# Side-chain changes in a minibinder against a bacterial DUF192 protein

A lone tryptophan sits on a helix near the start of the target, a bacterial DUF192 domain-containing protein. The site around it includes a leucine-rich strand and several loops. Structure-based predictions supply all the poses and binding effects described here, and none was measured.

Target sequence: MARTPEAWRRGLGLREEGLEALLYLFPEATDAPFSAEGYRFPVVVAFLDGTLRVLQVKRLSPGEVYAPGTAYRGVLEVREGLLSLAPGDQVVS

Starting minibinder, 87 residues: MLRLPFNNGVEVFIRLELDPERGIATVILRIESNGREYEFDITADLREPYQRFTIVLPLDDDETLTIIVEFINENDNLIIRIIFRFD

Computed backbone of the complex, before any changes:
Amino acid sequence: MARTPEAWRRGLGLREEGLEALLYLFPEATDAPFSAEGYRFPVVVAFLDGTLRVLQVKRLSPGEVYAPGTAYRGVLEVREGLLSLAPGDQVVS
Amino acid sequence: MLRLPFNNGVEVFIRLELDPERGIATVILRIESNGREYEFDITADLREPYQRFTIVLPLDDDETLTIIVEFINENDNLIIRIIFRFD
């Protein structure tokens, strides 16, 4: 009851202290820009395809808006310094 | 499968399985830390509008990994959110 849908809408980005990483997976591909509006610290954003392969990695400063220029099915955002990602990173077993 | 190699040496591996015929989604998490491995299969009913699962995993050196997995199904649009927090 205290865990309403409004919590996920507010958590569409790393805005709160204490959150280390946030992964979103979308039902359909999108090319929408990513916005770091309201962020208090820089983040590293990985745009993912439908198999969770990293398509692109971009560091964003607070307030920055970035259009990846390609379709993606997921977004991983990580507070800067917590992990290292590169395009094409994926572990397949 | 997505690999998240955190700078503290913890590695998280994530795989998603959707089974719309059965109306379920499964997030498979494998965590590797200090030579130990943990695996969690988190299955959600796709007919529910919201489901939240919390994993609290004590690690070595008094560190705790909290993983929150949310399945948000609004107007036939499923969004899966996974939150990682080290304490």
């Amino acid at each position: 009851m205290a865990r309403t849908p409004e919590a996920w809408r507010r958590g569409l980005g790393l805005r709160e202290e204490g959150l280390e990483a946030l992964l979103y997976l979308f039902p359909e591909a999108t090319d929408a820009p990513f916005s770091a509006e309201g962020y208090r610290f820089p983040v590293v954003v990985a745009f993912l395809d439908g198999t969770l392969r990293v398509l692109q990695v971009k560091r964003l400063s607070p307030g920055e808006v970035y259009a990846p220029g390609t379709a993606y099915r997921g977004v991983l955002e990580v507070r800067e310094g917590l992990l290292s990602l590169a395009p094409g990173d994926q572990v397949v077993s | 499968m997505l690999r998240l190699p955190f700078n503290n040496g913890v590695e998280v591996f994530i795989r998603l399985e959707l089974d719309p015929e059965r109306g379920i989604a499964t997030v498979i998490l494998r965590i590797e830390s200090n030579g130990r491995e943990y695996e969690f299969d988190i299955t959600a009913d796709l007919r529910e509008p919201y489901q939240r699962f919390t994993i609290v995993l004590p690690l070595d050196d008094d560190e705790t990994l909290t993983i929150i997995v949310e399945f948000i199904n609004e107007n036939d649009n499923l969004i899966i959110r996974i939150i990682f927090r080290f304490d």

Binder strand 7 paired with the target's Glu20 to Leu25 through backbone hydrogen bonds, while strand 1 and the following loop met target Leu76, Leu82 and Leu83. Each trial altered the working design, the best found up to that point, and was compared with it.

## Trial 1

Leu2Ala/Ile79Phe was predicted to bind more weakly and was dropped. Binder Leu2, on strand 1, had rested against target Leu23 and Leu52, while Ile79, on strand 7, only grazed the region around target Trp8. Alanine may have given up hydrophobic contact, but the variant could not be placed reliably, so neither change could be singled out.

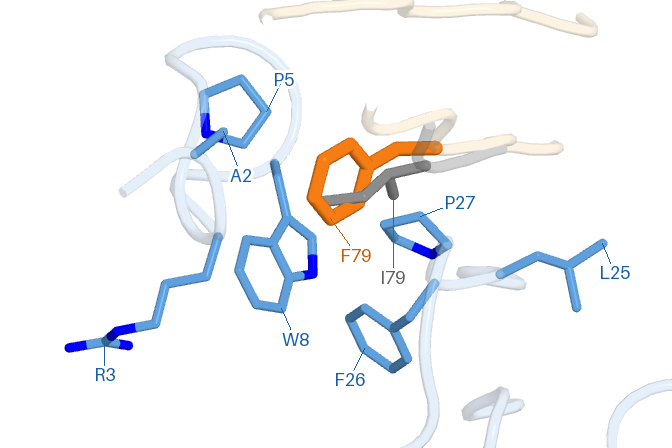
Ile79Phe near target Pro5, Trp8 and Pro27, with the old side chain gray, the new one orange and target residues blue. In every panel, a dashed line is a polar contact in that particular model; only those that persist from model to model count as bonds in the text.

## Trial 2

Phe6Glu/Glu74His also weakened predicted binding and was discarded. Phe6, on binder strand 1, had covered target Ala21 and Leu83, whereas Glu74, on strand 6, hardly reached target Trp8. A carboxylate probably suited the nonpolar patch poorly, although the new binding geometry was uncertain.

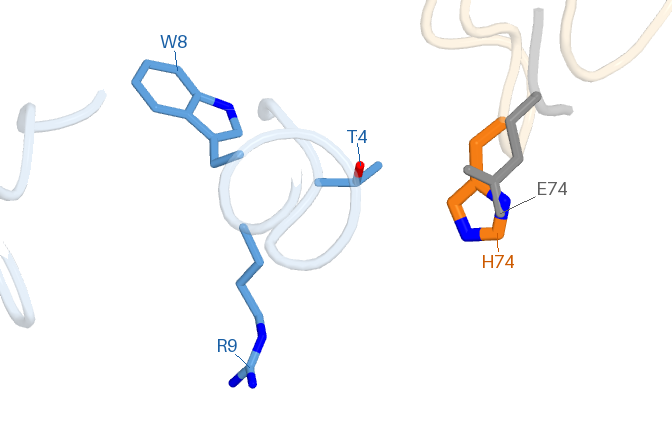
Glu74His beside target Thr4, Trp8 and Arg9.

## Trial 3

With Ile72Arg/Arg81Met, the binder was predicted to bind more weakly, so the starting design stayed. Binder Ile72, on strand 6, had touched target Trp8. Arg81, on strand 7, had hydrogen-bonded to that tryptophan's backbone and lain against target Trp8, Leu22 and Tyr24. Both changes altered the charge around the tryptophan, but no dependable pose showed their effects.

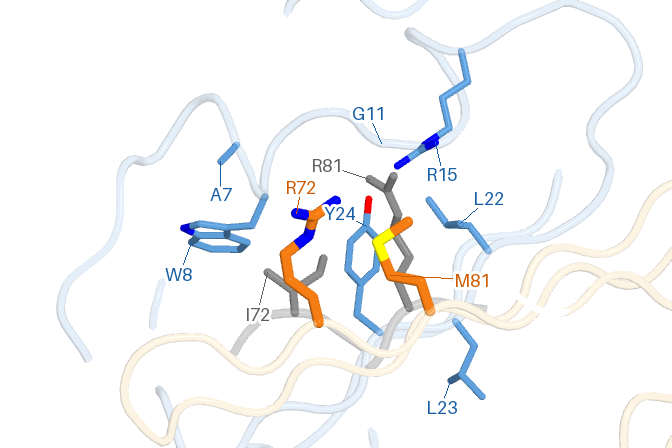
Ile72Arg/Arg81Met with target Trp8, Arg15, Leu22 and Tyr24.

## Trial 4

Arg3Ile/Asn7Leu gave weaker predicted binding and was not kept. Binder Arg3, on strand 1, had contacted target Val91, and the loop residue Asn7 had hydrogen-bonded to the backbones of target Gly81 and Leu82. Leucine has no polar side-chain group for such bonding, but the variant's position was too uncertain to establish a cause.

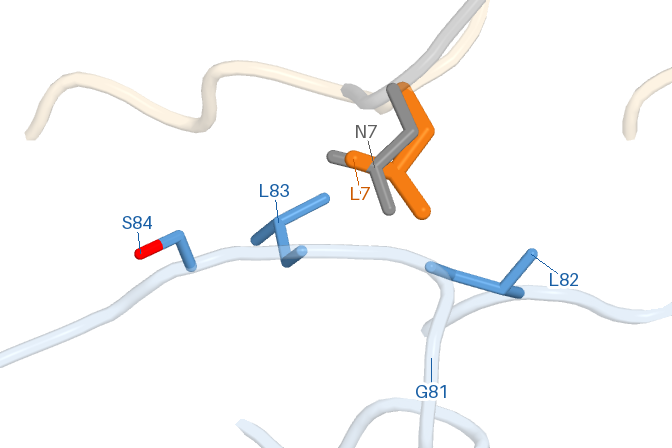
Asn7Leu alongside target Gly81 to Ser84.

## Trial 5

Asn7Val/Arg81Leu was predicted to bind about as tightly as the working design, which was retained. Binder Val7 lost the bond to target Gly81 but kept the backbone bond to Leu82 and nestled against that loop. Binder Leu81 touched only target Tyr24, and binder Pro5 gained a backbone bond to target Ser84. Gains and losses may have cancelled.

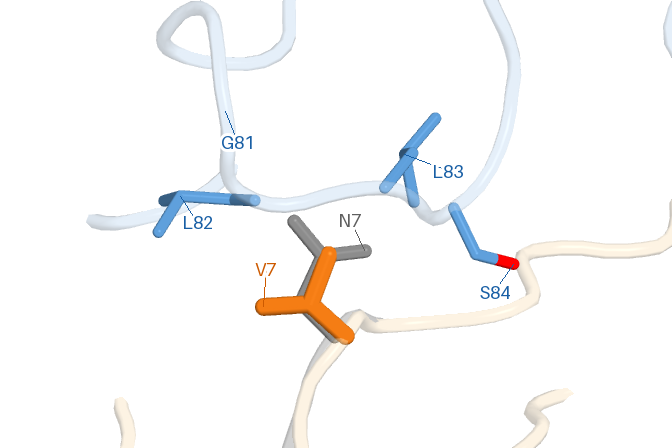
Asn7Val with target Gly81, Leu82, Leu83 and Ser84.

## Trial 6

Tyr50Arg/Phe84Asp was predicted to bind far more weakly and was rejected. Binder Tyr50, on strand 5, had made no consistent contact. Phe84, on strand 7, had covered target Ala21 and paired with the backbone of Glu20 and Ala21. Aspartate plausibly removed nonpolar cover and brought negative charge near target Glu20, though no trustworthy complex emerged to show this.

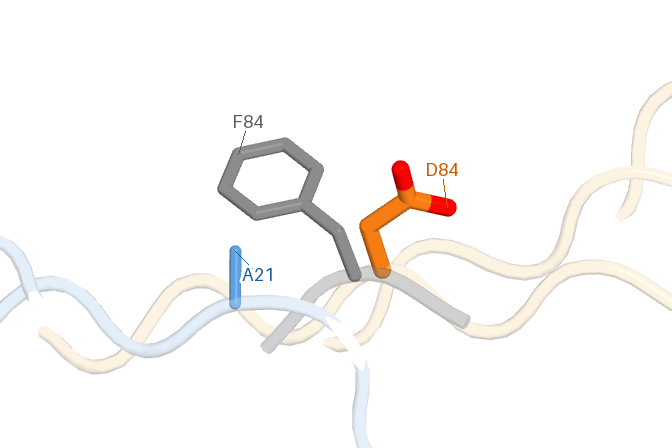
Phe84Asp near target Ala21, with the variant superimposed on the earlier design's pose.

## Trial 7

Ile72Met/Ile79Tyr was predicted to bind more tightly and became the working design. Binder Met72 kept the contact with target Trp8 and also reached Pro5. Where Ile79 had only brushed the surface, Tyr79 settled against target Pro5, Trp8, Phe26 and Pro27. Binder Glu70 also met target Trp8, and binder Arg81 now lay near the like charge of target Arg15. A flexible methionine and a broad aromatic ring probably fitted the proline and tryptophan rings more fully, although their contributions were not separated.

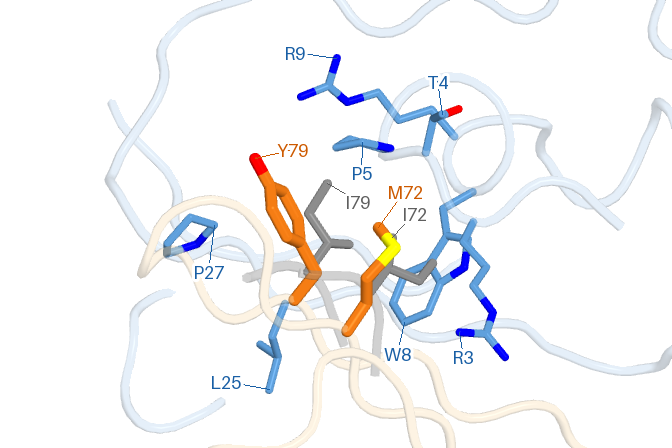
Ile72Met/Ile79Tyr around target Pro5, Trp8 and Pro27.

## Trial 8

Predicted binding weakened with Asn7Leu/Ile82Glu, and the pair was dropped. Binder Leu7 kept its backbone bond to target Leu82 but lost the bond to Gly81, as valine had. On strand 7, Glu82 preserved isoleucine's backbone pairing and contact with target Leu23. Holding a charge against that leucine was a plausible cost, though Leu7 may have contributed.

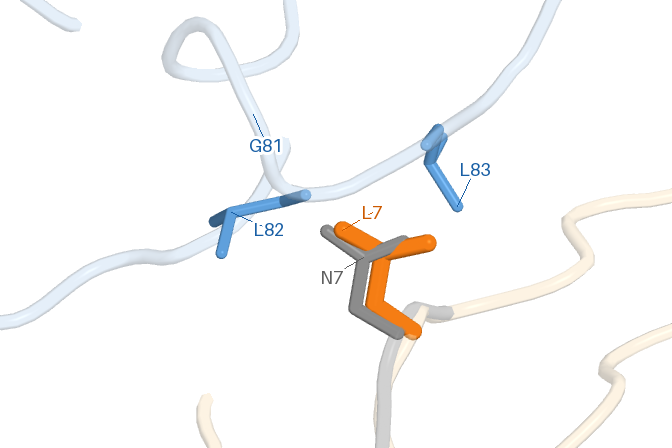
Asn7Leu next to target Gly81, Leu82 and Leu83.

## Trial 9

Met1Ser/Arg81Gln tightened predicted binding, and both changes were carried forward. At the binder's terminus, Ser1 only skimmed target Val92, on which methionine had rested. Binder Gln81 lay against target Trp8 and Leu22 and hydrogen-bonded to Arg15. Replacing a repulsive charge with a neutral hydrogen-bond partner was the likelier explanation, but it was not tested alone.

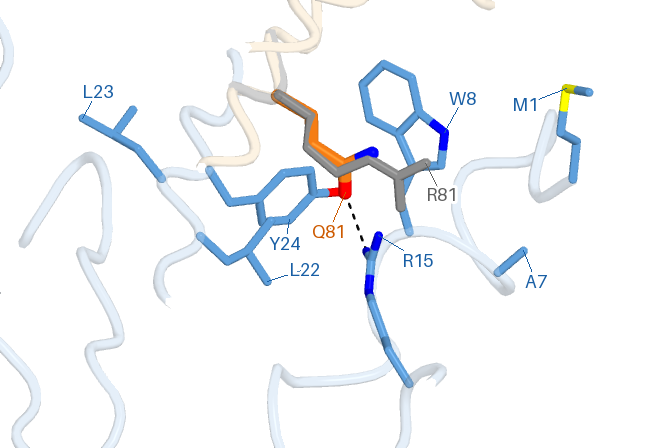
Arg81Gln among target Trp8, Arg15, Leu22 and Tyr24.

## Trial 10

Leu4Ile/Asn77Lys was predicted to bind more tightly and was adopted. On binder strand 1, Ile4 kept the contact with target Leu76 but lost Leu83, which binder Phe6 also released. On strand 7, Lys77 stayed against target Pro27 and added a salt bridge to Glu28. That charge pairing may have outweighed the reduced hydrophobic contact.

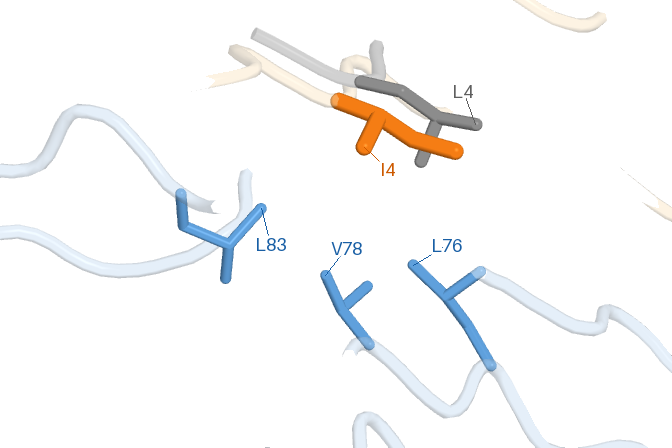
Leu4Ile with target Leu76, Val78 and Leu83.

## Trial 11

Tyr50Phe/Gln81Glu left predicted binding about the same and was not adopted. Binder position 50, previously at the fringe, now leaned on target Arg3. Binder Glu81 turned the hydrogen bond with target Arg15 into a salt bridge and kept touching Tyr24, but lost Trp8 and Leu22. Those losses, or the cost of partly burying a charge, may have offset the attraction.

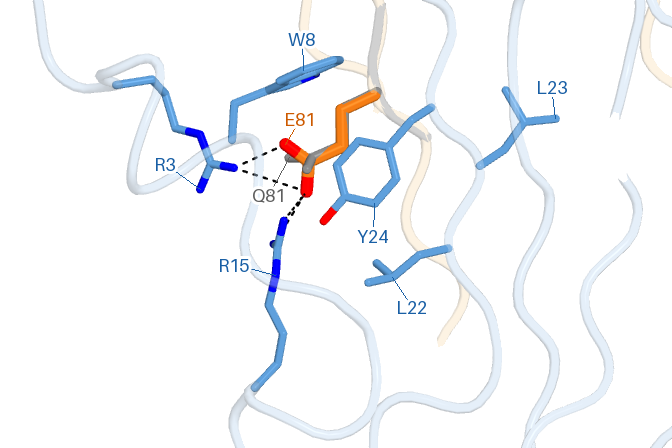
Gln81Glu near target Trp8, Arg15 and Tyr24.

## Trial 12

Phe71Tyr/Lys77Arg made little difference to predicted binding, so the working design stood. On binder strand 6, Phe71 had scarcely met target Trp8, and tyrosine found no lasting partner. Binder Arg77 reproduced lysine's contact with target Pro27 and salt bridge to Glu28, suggesting that either long, positive side chain served.

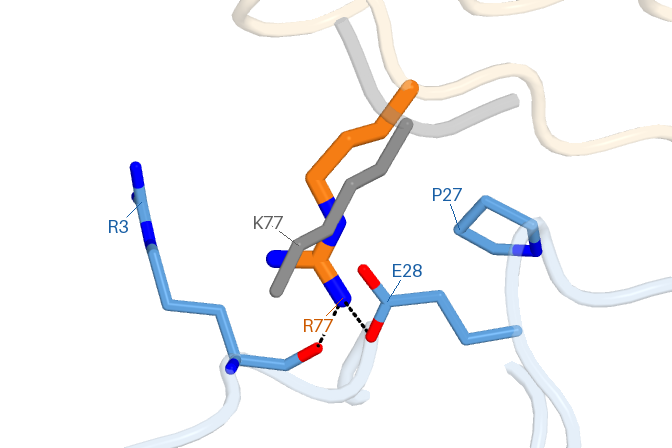
Lys77Arg beside target Pro27 and Glu28.

## Trial 13

The Phe71Leu/Ile82Pro variant was predicted to bind far more weakly and was discarded. Binder Phe71 had been peripheral, but Ile82 had paired with target Leu23 in the middle of strand 7. Proline lacks an amide hydrogen and fits poorly within strands, so it probably disrupted that pairing. No reliable pose was available to confirm this.

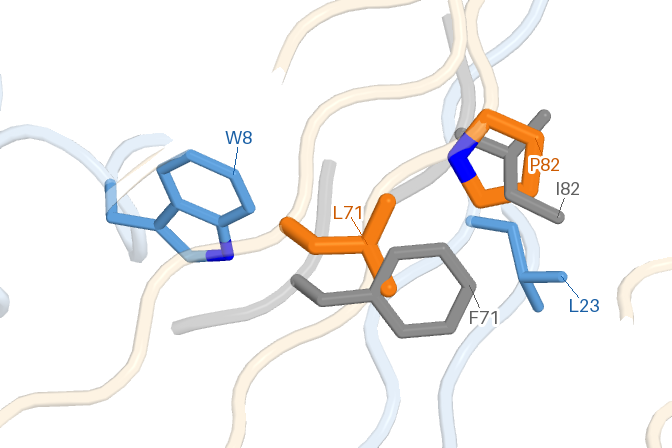
Phe71Leu/Ile82Pro with target Trp8 and Leu23.

## Trial 14

Asn73Val/Glu74Asp, both on binder strand 6, gave tighter predicted binding and entered the working design. Position 73 had no regular target contact before or after, and Asp74 touched target Pro5 as glutamate had. Binder Tyr79 regained target Tyr24, but otherwise the contacts did not explain the gain. Valine's preference for strands may have steadied the sheet.

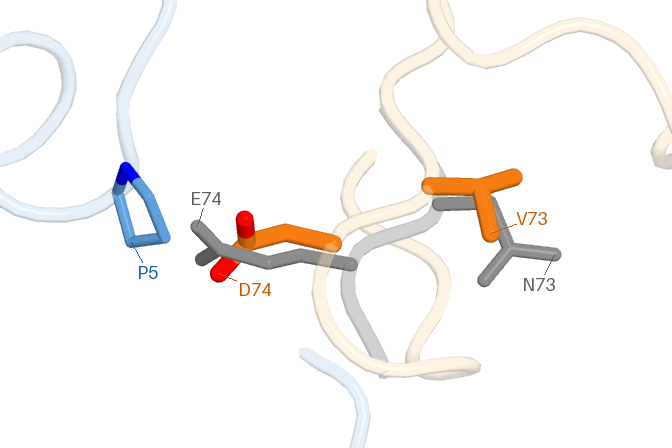
Asn73Val/Glu74Asp near target Pro5.

## Trial 15

Predicted binding was far weaker with Glu70Ile/Phe84Ser, which was set aside. On binder strand 6, Ile70 still touched target Trp8. Binder Ser84 kept the backbone bonds to target Glu20 and Ala21 but no longer covered the alanine, and binder Tyr79 lost target Tyr24 and Phe26. Together with trial 6, this suggested that the Phe84 ring mattered beyond its backbone pairing, though each trial included a second change.

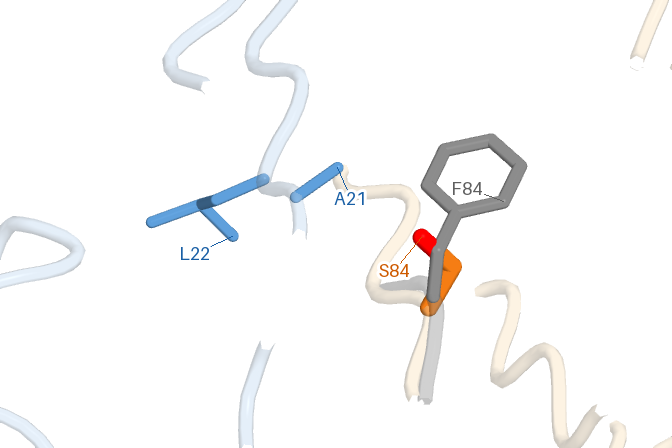
Phe84Ser beside target Ala21 and Leu22.

## Trial 16

Met72Asn/Lys77Phe was predicted to bind much more weakly and was rejected. Binder Met72 had spanned target Arg3, Thr4, Pro5 and Trp8, whereas the shorter, polar asparagine held none of them. Binder Glu70 and Asp74 also lost their contacts with the target helix. Binder Phe77 lay against target Pro27 and Glu28 but could not form a salt bridge. Both losses plausibly contributed.

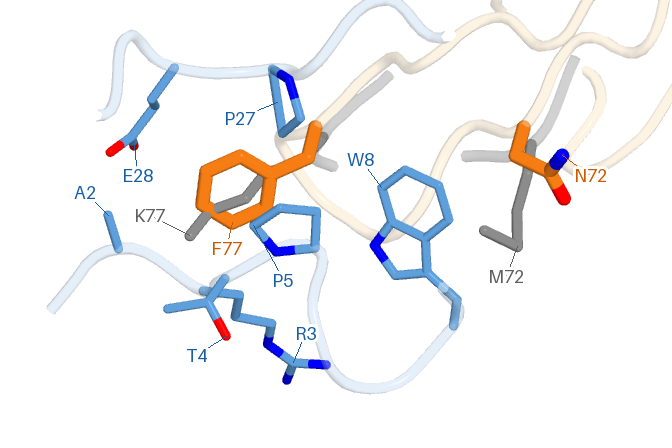
Met72Asn/Lys77Phe with target Pro5, Trp8, Pro27 and Glu28.

## Trial 17

Ile82Phe/Phe86Lys was predicted to bind about as tightly as the working design and was not kept. On binder strand 7, Phe82 maintained the pairing and contact with target Leu23, suggesting room for a larger hydrophobic residue. Binder Lys86 still touched target Glu20, but lost a backbone hydrogen bond to it and formed no salt bridge.

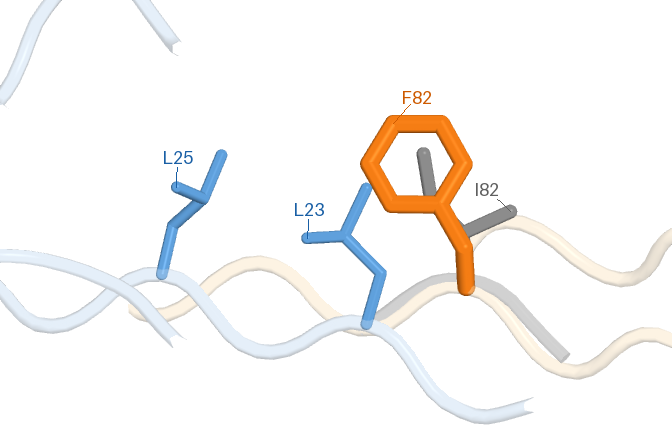
Ile82Phe near target Leu23 and Leu25.

## The resulting design

The best design came from trial 14 and was predicted to bind far more tightly than the start, with a confidently modelled interface. It carried Met1Ser/Leu4Ile/Ile72Met/Asn73Val/Glu74Asp/Asn77Lys/Ile79Tyr/Arg81Gln.

Final sequence: SLRIPFNNGVEVFIRLELDPERGIATVILRIESNGREYEFDITADLREPYQRFTIVLPLDDDETLTIIVEFMVDNDKLYIQIIFRFD

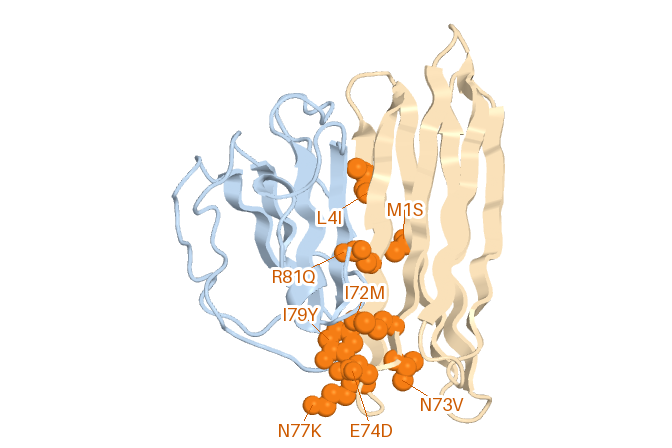
The whole final complex, with the target pale blue, the binder pale orange and side chains that differ from the start as orange spheres.

## What the target wanted from a binder

The predictions favored an intact strand pairing of binder positions 80, 82 and 84 with target Glu20 to Leu25, with isoleucine or phenylalanine at 82 and phenylalanine at 84. Around target Pro5 and Trp8, they favored binder Met72 together with Tyr79. The best-ranked designs also offered lysine or arginine at 77 to target Glu28, and glutamine or glutamate at 81 to target Arg15. They kept binder positions 2, 4 and 6 hydrophobic and position 7 backbone-bonded to target Leu82.

The predictions argued against proline or a negative charge at binder position 82, small polar residues at 84, asparagine or arginine at 72, and giving up the salt bridge at 77. Alanine at 2, glutamate at 6 and leucine at 7 also appeared only in variants predicted to bind more weakly. Because every trial combined two changes, these single-position preferences remained inferences.